Reshaping an antibody against a MIP18 family-like domain

Greasy side chains gain from being buried, while charges and backbone groups need partners to replace the water they lose. This site on a MIP18 family-like domain-containing protein mixes both, with hydrophobic helix and loop surfaces beside charged residues. The binder is an antibody Fv. Every structure and outcome here is a computed prediction, not a laboratory measurement.

Target: MYLSLFKTKYSLSLAEKVREKLRNFRDPVTGLSIVESQAMLSVKELDEGIIQIEFTPSSPYNPMAFSYAMALKAISLKVEGVKKVAVICKNHVMADRINEEVNR

Starting binder: VH: QVQLVESGGGVVQPGRSLRLSCAASGFTFIDIGNHWVRQAPGKGLEWVAVIIRNFNYEYYADSVKGRFTISRDNSKNTLYLQMNSLRAEDTAVYYCARLYLDESDYPTLRMIWGQGTMVTVSS VL: DIQMTQSPSTLSASVGDRVTITCRASQSISNELAWYQQKPGKAPKLLIYKASNLQSGVPLRFSGSGSGTEFTLTISSLQPDDFATYYCQQYGKYLTFGQGTKVEIK

This is the structural model for those sequences.
């Protein structure tokens, strides 16, 4: 409650800017934003300009999961102030391979 | 603006092999997913395979696993599908589909489709 | 794989008719279903996503409903541009398309 009173007078945090940028990208399979296509998605700034995105695909077998991870990273890197993006896919049969490749 | 052109289809006997190609032109977009999708005559679309940047991240439909191999050549901007041990049920039009980031008037993640190439497997 | 079965396979209709197409999944996919329209020689075009949400630019005469294993695409008043083949697609586990429903002029 207290923090929400200041949102109208503040610029968005970097994490919020990243999340809003992601919300504008549509998933061609679902027609939703890439954020809403996921069962869970969180965006955190770990350090100045260092963004971590964690997401759970809609299914542990979704063949789009790697594409989502790549898109989340690519889109987020376009936000001014972002220096580095780490993407963590959770609860997917290919999660370890996805996380290894997207963060290389 | 972006175009995908499939080639390499044809008529082959069961047990033989074919290699399909999908050449991309007209873009410098971030390439974030490369798919093959097929449609048997009078039937629905069936997802076949996906590859990301030739990193050994490849994922196949159960119906083709072990027989088909997806690959890409980044220098030629071309996607391939090697189809071995072909069966009659593999008869279909094969489409390539590619994901990219579109930041024009409306930011979106877009999938572009080629026009397809026909593969017929018959005795 | 999750199997998607559409009915009918072919539907003859006249302009102005209400058209209903059904898609059945072999197991529950919640609401993770899309509907596509495809005309001969062209790639599929997205109409409906998340079972009931209309894609931007798609006419309001198109609607979708259902969840779990049974889903319906409805065209409230068929127009000449709507003669095409319609596919459902699940994205809950892998990507699986239905076999299609061809809507033909009567």
């Amino acid at each position: 409650m207290y923090l929400s009173l200041f949102k109208t007078k503040y610029s968005l945090s970097l994490a919020e800017k990243v999340r809003e940028k992601l919300r504008n990208f549509r998933d061609p399979v679902t027609g939703l934003s890439i954020v809403e296509s996921q069962a869970m998605l969180s965006v955190k700034e770990l350090d100045e300009g260092i963004i971590q995105i964690e997401f759970t695909p809609s299914s542990p077998y979704n063949p789009m999961a790697f594409s989502y991870a790549m898109a989340l990273k690519a889109i987020s890197l376009k936000v001014e102030g972002v220096k580095k993006v780490a993407v963590i896919c959770k609860n997917h049969v290919m999660a370890d391979r996805i996380n290894e490749e997207v963060n290389r | 603006q972006v175009q995908l052109v499939e080639s390499g289809g044809g008529v082959v006997q069961p047990g033989r092999s074919l290699r399909l190609s999908c050449a991309a032109s007209g873009f410098t977009f971030i390439d974030i997913g490369n798919h093959w999708v097929r449609q048997a005559p009078g039937k629905g679309l069936e997802w076949v395979a996906v590859i990301i940047r030739n990193f050994n991240y490849e994922y196949y439909a159960d119906s083709v696993k072990g027989r088909f191999t997806i690959s890409r050549d980044n220098s030629k901007n071309t996607l391939y599908l090697q189809m071995n041990s072909l069966r009659a049920e593999d008869t279909a039009v094969y489409y390539c589909a590619r994901l990219y980031l579109d930041e024009s008037d409306y930011p979106t993640l877009r999938m572009i489709w080629g026009q397809g190439t026909m593969v017929t497997v018959s005795s | 794989d999750i199997q998607m079965t559409q009915s009918p396979s072919t539907l003859s209709a006249s302009v102005g008719d209400r058209v209903t197409i059904t898609c059945r999944a072999s197991q529950s996919i919640s609401n993770e279903l899309a509907w596509y329209q495809q005309k001969p020689g062209k790639a599929p075009k997205l109409l409906i996503y998340k079972a009931s949400n209309l894609q931007s630019g798609v006419p309001l005469r198109f609607s979708g409903s259902g969840s779990g294993t049974e889903f319906t695409l409805t065209i409230s008043s068929l127009q000449p541009d709507d003669f095409a083949t319609y596919y459902c697609q699940q994205y809950g586990k892998y990507l699986t398309f239905g076999q299609g429903t061809k809507v033909e002029i009567k």

Numbering runs sequentially along each chain. Binder residues carry VH or VL, and all others belong to the target. Each mutant is compared with the parent sequence, the best design so far.

1. Problem: Estimate whether VH I52V with VH Y59F improves, impairs or maintains binding. Solution: It likely improves it. VH V52 keeps the contact with target F66. VH Y59 lay against P63, whereas the phenylalanine also reaches Y61, H92, V93 and M94. Shedding the hydroxyl may let the ring settle into this largely nonpolar patch, though neither substitution is tested alone. Both enter the parent sequence.

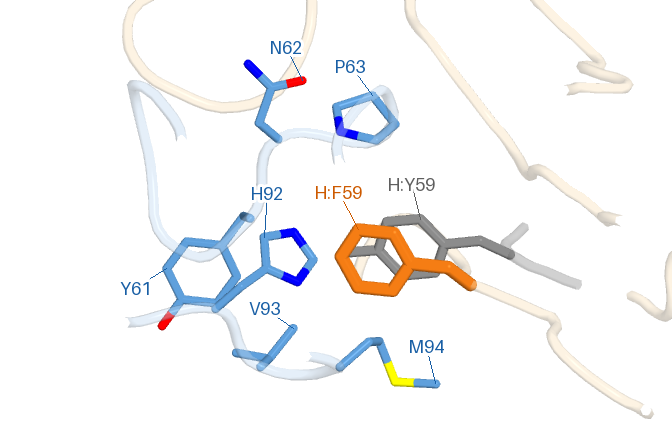
VH Y59F beside target Y61, P63, H92, V93 and M94, with the old side chain gray, the new one orange and target residues blue. In every panel, a dashed line is a polar contact in that particular model; the discussion ignores those that don't recur across predictions.

2. Problem: I need a binder at least as good as the parent sequence. Does VH L109D with VL Y49L clear that bar? Solution: No, it is predicted to fall far short. VH L109 in CDR-H3 rests on target F25 and P28, and framework VL Y49 on G31 and L32. The mutant has no reliable docked structure. Burying a carboxylate against those rings is plausibly costly.

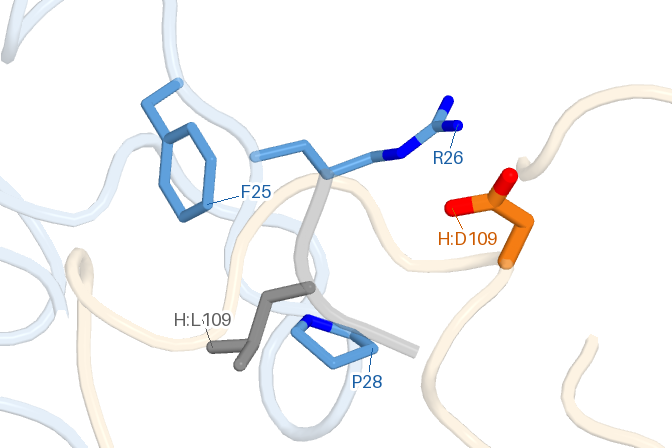
VH L109D overlaid on the parent's pose, near target F25, R26 and P28.

3. Problem: Is the mutant with VH N56Q, VH L109V and VL L95M a tighter or looser binder? Solution: Much looser, by prediction. In the parent, the VH N56 backbone hydrogen-bonds to target R97, and VL L95 meets V29 and P63. No convincing complex forms. Both leucine replacements stay hydrophobic, so shape may matter, but the cause cannot be singled out.

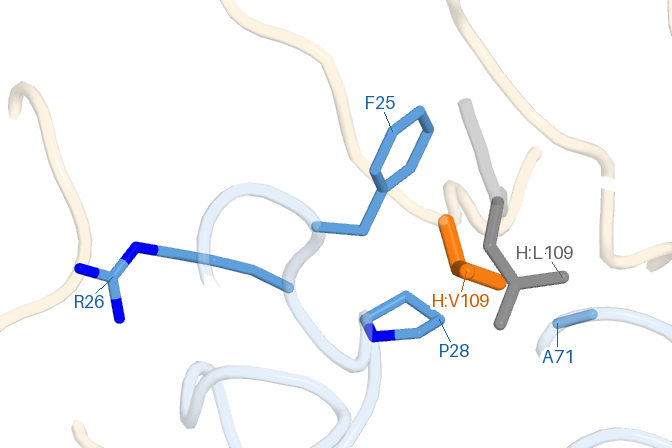
VH L109V near target F25, R26, P28 and A71.

4. Problem: Rate VH L109Y with VL Y49D as positive, negative or null for affinity. Solution: Strongly negative, most likely. The model cannot place this mutant with confidence. Tyrosine may crowd the leucine's spot on target F25 and P28, while aspartate puts a charge where a ring covered L32.

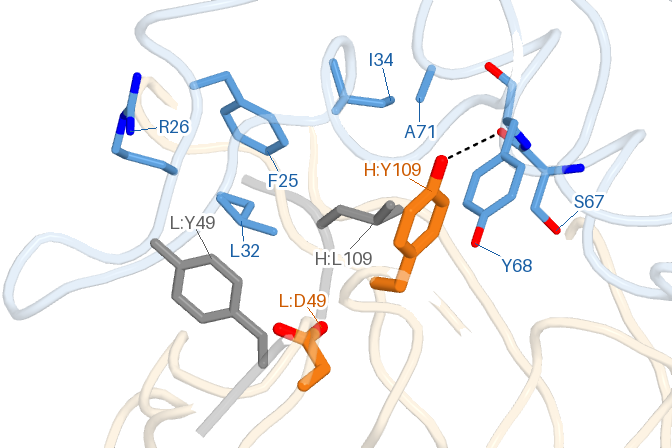
VH L109Y and VL Y49D among target F25, R26, L32, I34, S67, Y68 and A71.

5. Problem: Identify the impact of VH N56D with VH E103D on binding strength. Solution: Predicted strength is about unchanged. VH D56 retains the backbone hydrogen bond to target R97. VH D103 trades packing on A74 and a backbone hydrogen bond to K78 for a salt bridge with that lysine. Exposed salt bridges often gain little over solvation. The parent stays.

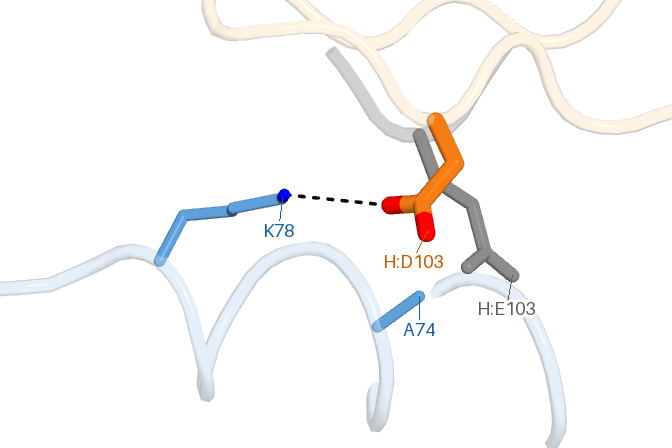
VH E103D beside target A74 and K78.

6. Problem: Is VL K50D with VL Q55S deleterious to binding? Solution: Yes, severely so in the prediction. In CDR-L2, VL K50 lies against target L32, and VL Q55 grazes G31. The mutant's placement is uncertain. Aspartate lacks lysine's long hydrocarbon stem and brings negative charge near target E36, and either could hurt.

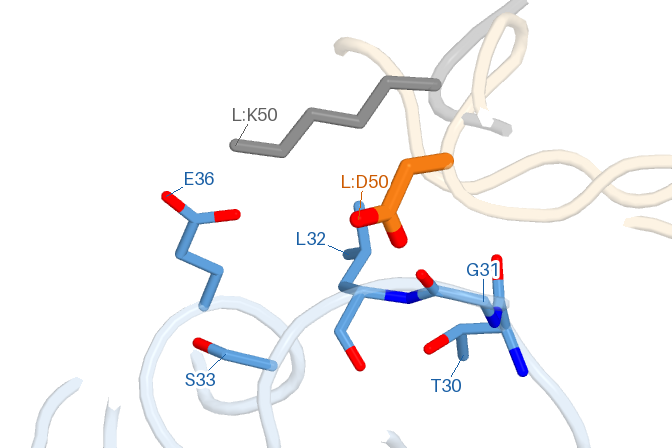
VL K50D overlaid on the parent's pose, near target T30, G31, L32, S33 and E36.

7. Problem: Do VH S104V, VL E32R and VL Y94F together improve, impair or maintain binding? Solution: They likely impair it. VH S104 and VL E32 only brushed target K78 and S58, respectively, and their replacements make no lasting contact. VL F94 extends from Y61 to N62 and P63. The contacts do not explain the decline.

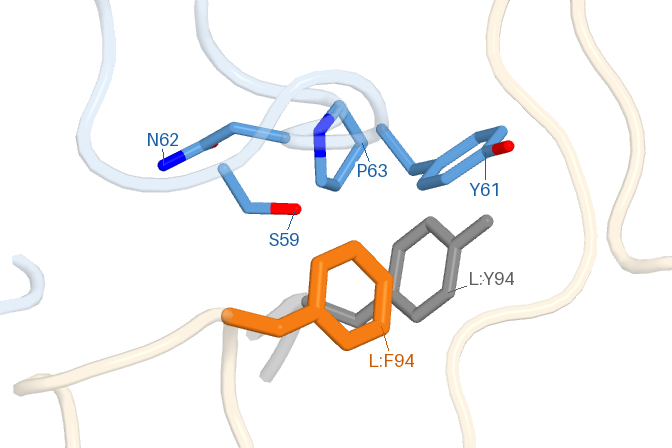
VL Y94F near target S59, Y61, N62 and P63, with the parent overlaid on the mutant's pose.

8. Problem: Does VH F59S with VH R110W at least match the parent sequence? Solution: No, predicted binding is far weaker, with no dependable pose. Serine is probably too small and polar to replace the ring across target Y61, P63, H92, V93 and M94. VH R110 hardly reached P28, but a bulky tryptophan there could also contribute.

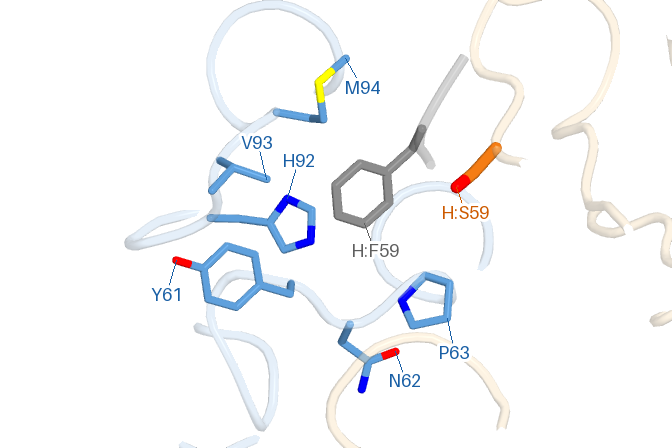
VH F59S beside target Y61, P63, H92, V93 and M94.

9. Problem: Does VH L101E with VH S104D make a tighter or looser binder? Solution: A much looser one is expected. VH L101 sits against target A74, and VH S104 skims K78. The mutant finds no settled position. Acids flanking VH E103 may repel each other, and glutamate is a poor partner for alanine's methyl group.

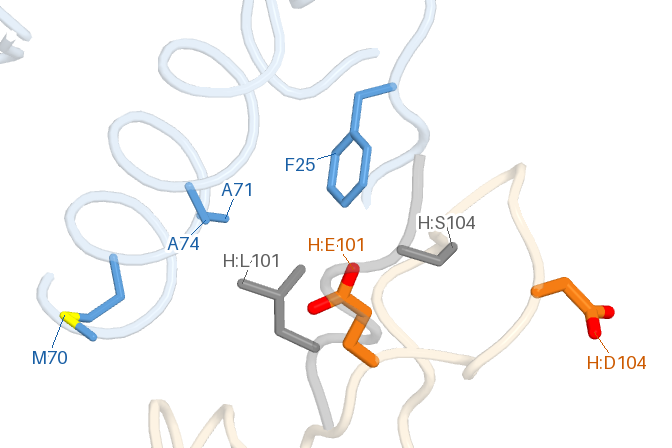
VH L101E and VH S104D overlaid on the parent's pose, near target F25, M70, A71 and A74.

10. Problem: Are VH F55W, VH N56S and VL G92E together positive, negative or null for affinity? Solution: Null, most likely. VH W55 loses the phenylalanine's hold on target F66 and E101, while VH S56 preserves the backbone bond to R97. The VL E92 backbone bonds to S59, but the bond from VL Y91 to S58 disappears. Gains and losses may cancel, and the parent stays.

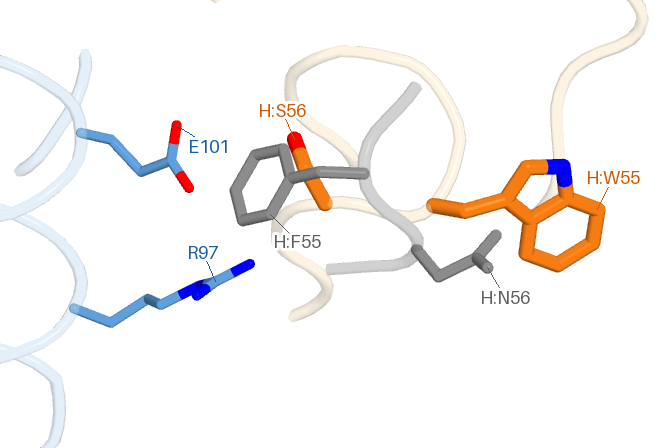
VH F55W and VH N56S near target R97 and E101, with the parent overlaid on the mutant's pose.

11. Problem: How do VH N56F, VH Y57W and VL L95T affect binding strength? Solution: Computed strength drops sharply, and no credible complex emerges. VH Y57 fits against target F66, M94 and I98, so enlarging both it and its neighbor may overcrowd CDR-H2. Threonine also offers V29 and P63 less hydrophobic surface than VL L95 does.

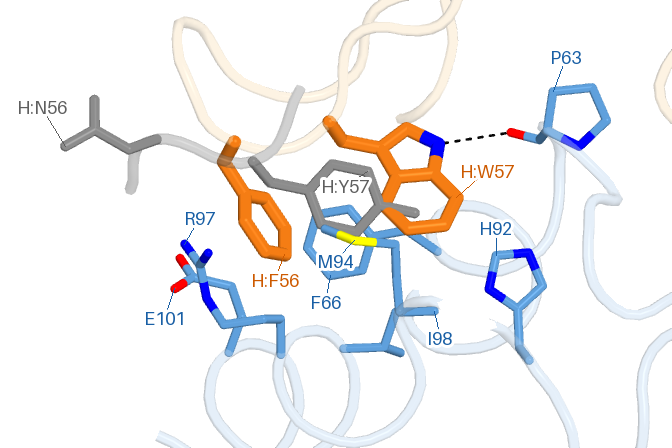
VH Y57W and VH N56F near target P63, F66, H92, M94, R97, I98 and E101.

12. Problem: Is VH Y57F with VH P107G deleterious? Solution: No, it is predicted to be advantageous. VH F57 keeps target F66, M94 and I98 and adds R97. VH G107 gives up proline's packing on I75 and K78 and only grazes F25. A less polar ring or a more flexible CDR-H3 could be responsible. Both substitutions join the parent sequence.

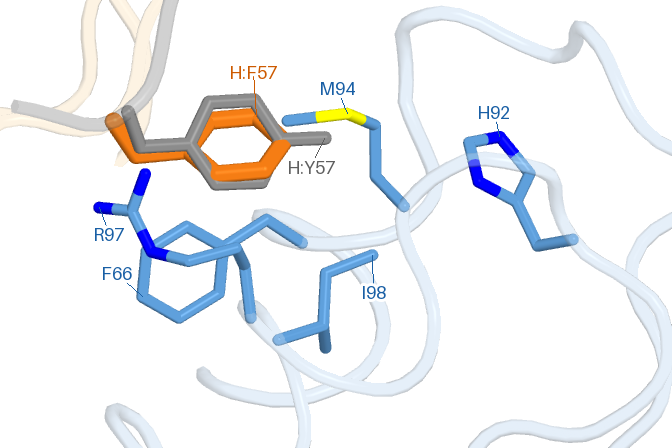
VH Y57F beside target F66, H92, M94, R97 and I98.

13. Problem: Estimate whether VH V52I with VL Y94V improves, impairs or maintains binding. Solution: It likely impairs it greatly. VH I52 meets target F66 and M70 just as valine did. VL V94 loses the tyrosine's contact with Y61 and finds no stable substitute. VL K93 also leaves Y61, and VL L46 leaves L32, suggesting a loosened VL grip.

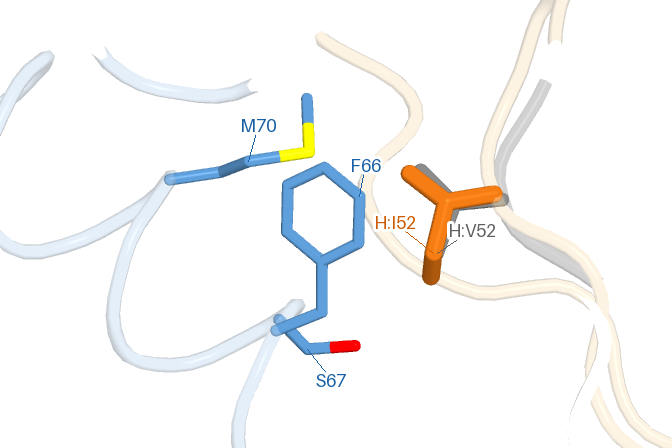
VH V52I beside target F66, S67 and M70.

14. Problem: Does the mutant with VH V52I, VL Y91R and VL Y94V reach the parent's standard? Solution: Yes, and it is predicted to surpass it. Only VL Y91R separates it from mutant 13, so arginine earns the credit in this background. Tyrosine merely brushed target S58 and S59. Arginine, a long hydrogen-bond donor, reaches the backbone of E36 and Q38 and lies against S58. VL V94 now contacts V29, N62 and P63, VL Q55 bonds to the G31 backbone, and VH I52 holds F66 and M70. All three substitutions carry forward.

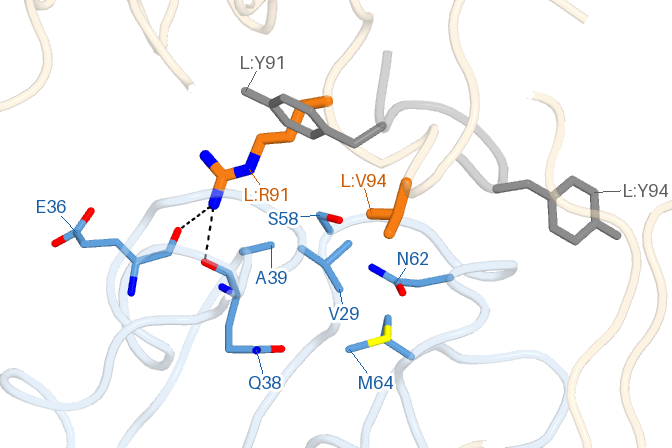
VL Y94V and VL Y91R near target V29, E36, Q38, S58 and N62, with the parent overlaid on the mutant's pose.

15. Problem: Does VH I32F with VH F55L tighten or loosen binding? Solution: The prediction is far looser, with no trustworthy pose. VH I32 touches target M70 and bonds through its backbone to S67, while VH F55 covers F66, M70 and E101. Mutant 10 tolerated losing VH F55 contacts, so crowding by VH F32 is a plausible, unproven cause.

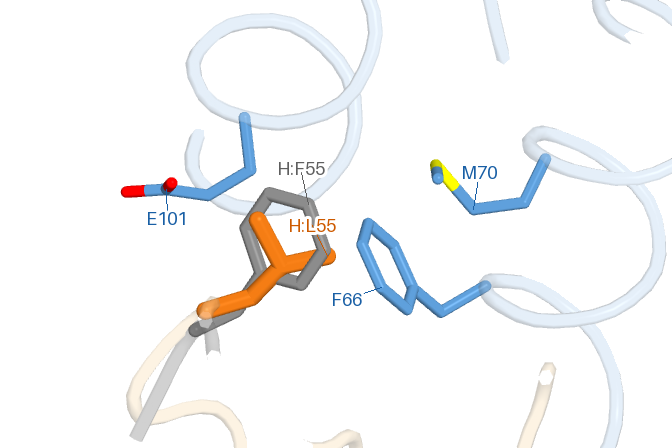
VH F55L beside target F66, M70 and E101.

16. Problem: Rate VH G33H with VL L95V as positive, negative or null. Solution: Very negative, most likely, and the docking is unreliable. VH G33 sits just off target S67, where a histidine may lack room. Valine also shortens the side chain that VL L95 extends toward V29.

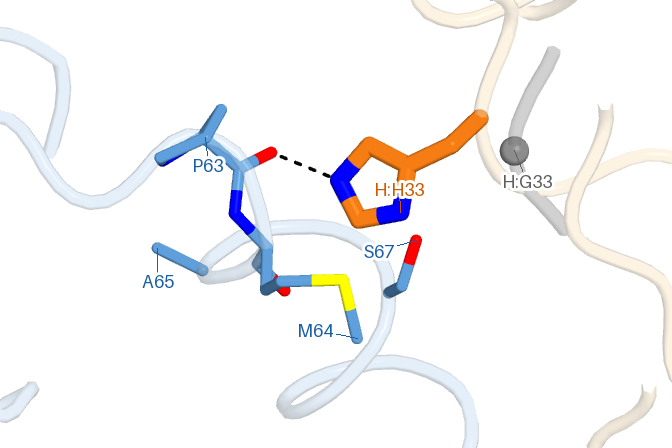
VH G33H near target P63, M64, A65 and S67.

17. Problem: What is the impact of VH F57I with VL V94S on binding strength? Solution: It is expected to fall steeply. No well-defined complex results. Isoleucine cannot present a flat ring to target F66, M94 and I98, and serine puts a hydroxyl where valine met V29, N62 and P63. Either change could weaken the packing.

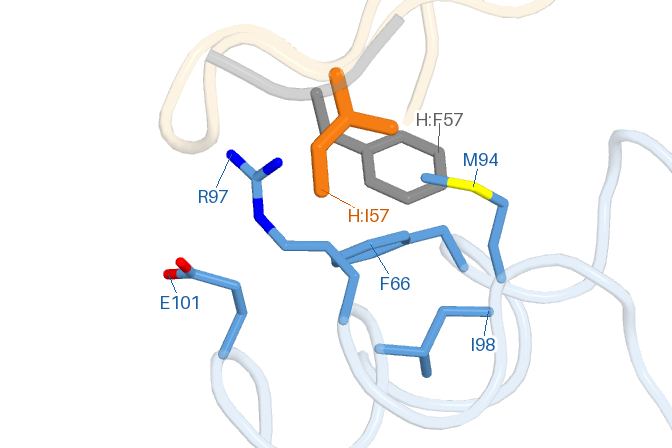
VH F57I beside target F66, M94, R97, I98 and E101.

18. Problem: Is VH F59Y with VL R91Y deleterious? Solution: Yes, heavily so by prediction. VH Y59 keeps target V93 and M94 but loses Y61, P63 and H92. VL Y91 makes no persistent contact, forfeiting the bonds to the E36 and Q38 backbone. VL Q55 and VL V94 also let go of G31 and P63, respectively, echoing the weakened VL grip of mutant 13.

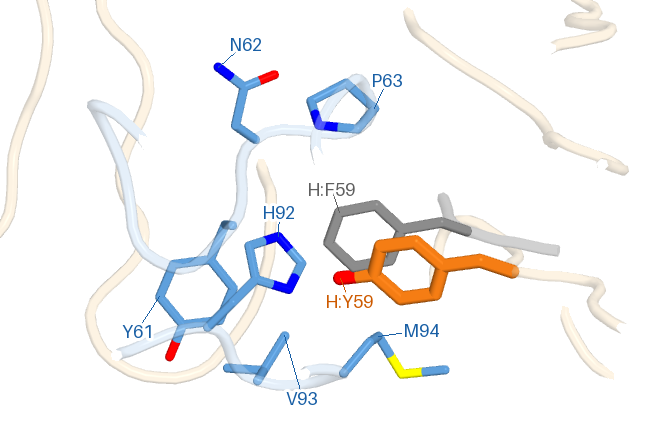
VH F59Y beside target Y61, P63, H92, V93 and M94.

Mutant 14 is the best design overall, with a confidently modelled interface and predicted binding far better than at the start. It carries VH Y57F, VH Y59F, VH P107G, VL Y91R and VL Y94V.

Final binder: VH: QVQLVESGGGVVQPGRSLRLSCAASGFTFIDIGNHWVRQAPGKGLEWVAVIIRNFNFEFYADSVKGRFTISRDNSKNTLYLQMNSLRAEDTAVYYCARLYLDESDYGTLRMIWGQGTMVTVSS VL: DIQMTQSPSTLSASVGDRVTITCRASQSISNELAWYQQKPGKAPKLLIYKASNLQSGVPLRFSGSGSGTEFTLTISSLQPDDFATYYCQQRGKVLTFGQGTKVEIK

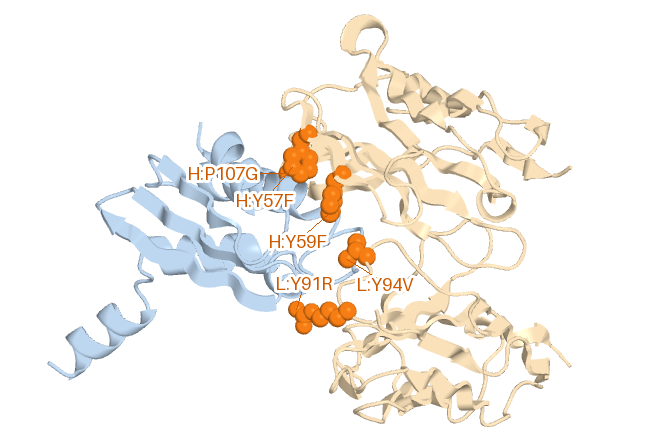
The whole final complex, with the target pale blue, the binder pale orange and side chains that differ from the start as orange spheres.

The predictions favor a hydrophobic center held by polar bonds at its edge. Phenylalanines at VH 57 and VH 59 cover target P63, F66, M94 and I98, with VH I52 and VH F55 on F66 and M70. Arginine at VL 91 engages the E36 and Q38 backbone, and valine at VL 94 is favored only alongside it. An acid at VH 103 suits K78, and VH 56 accepts small polar side chains.

The predictions also favor keeping leucine at VH 109 against P28 and at VL 95 against V29, tyrosine at VL 49 against L32, and glycine at VH 33. Those positions only changed alongside others, so their individual roles remain uncertain. With the same caution, avoid acids against nonpolar patches, extra bulk in CDR-H1, and replacing the rings at VH 57 and VH 59 with nonaromatic side chains.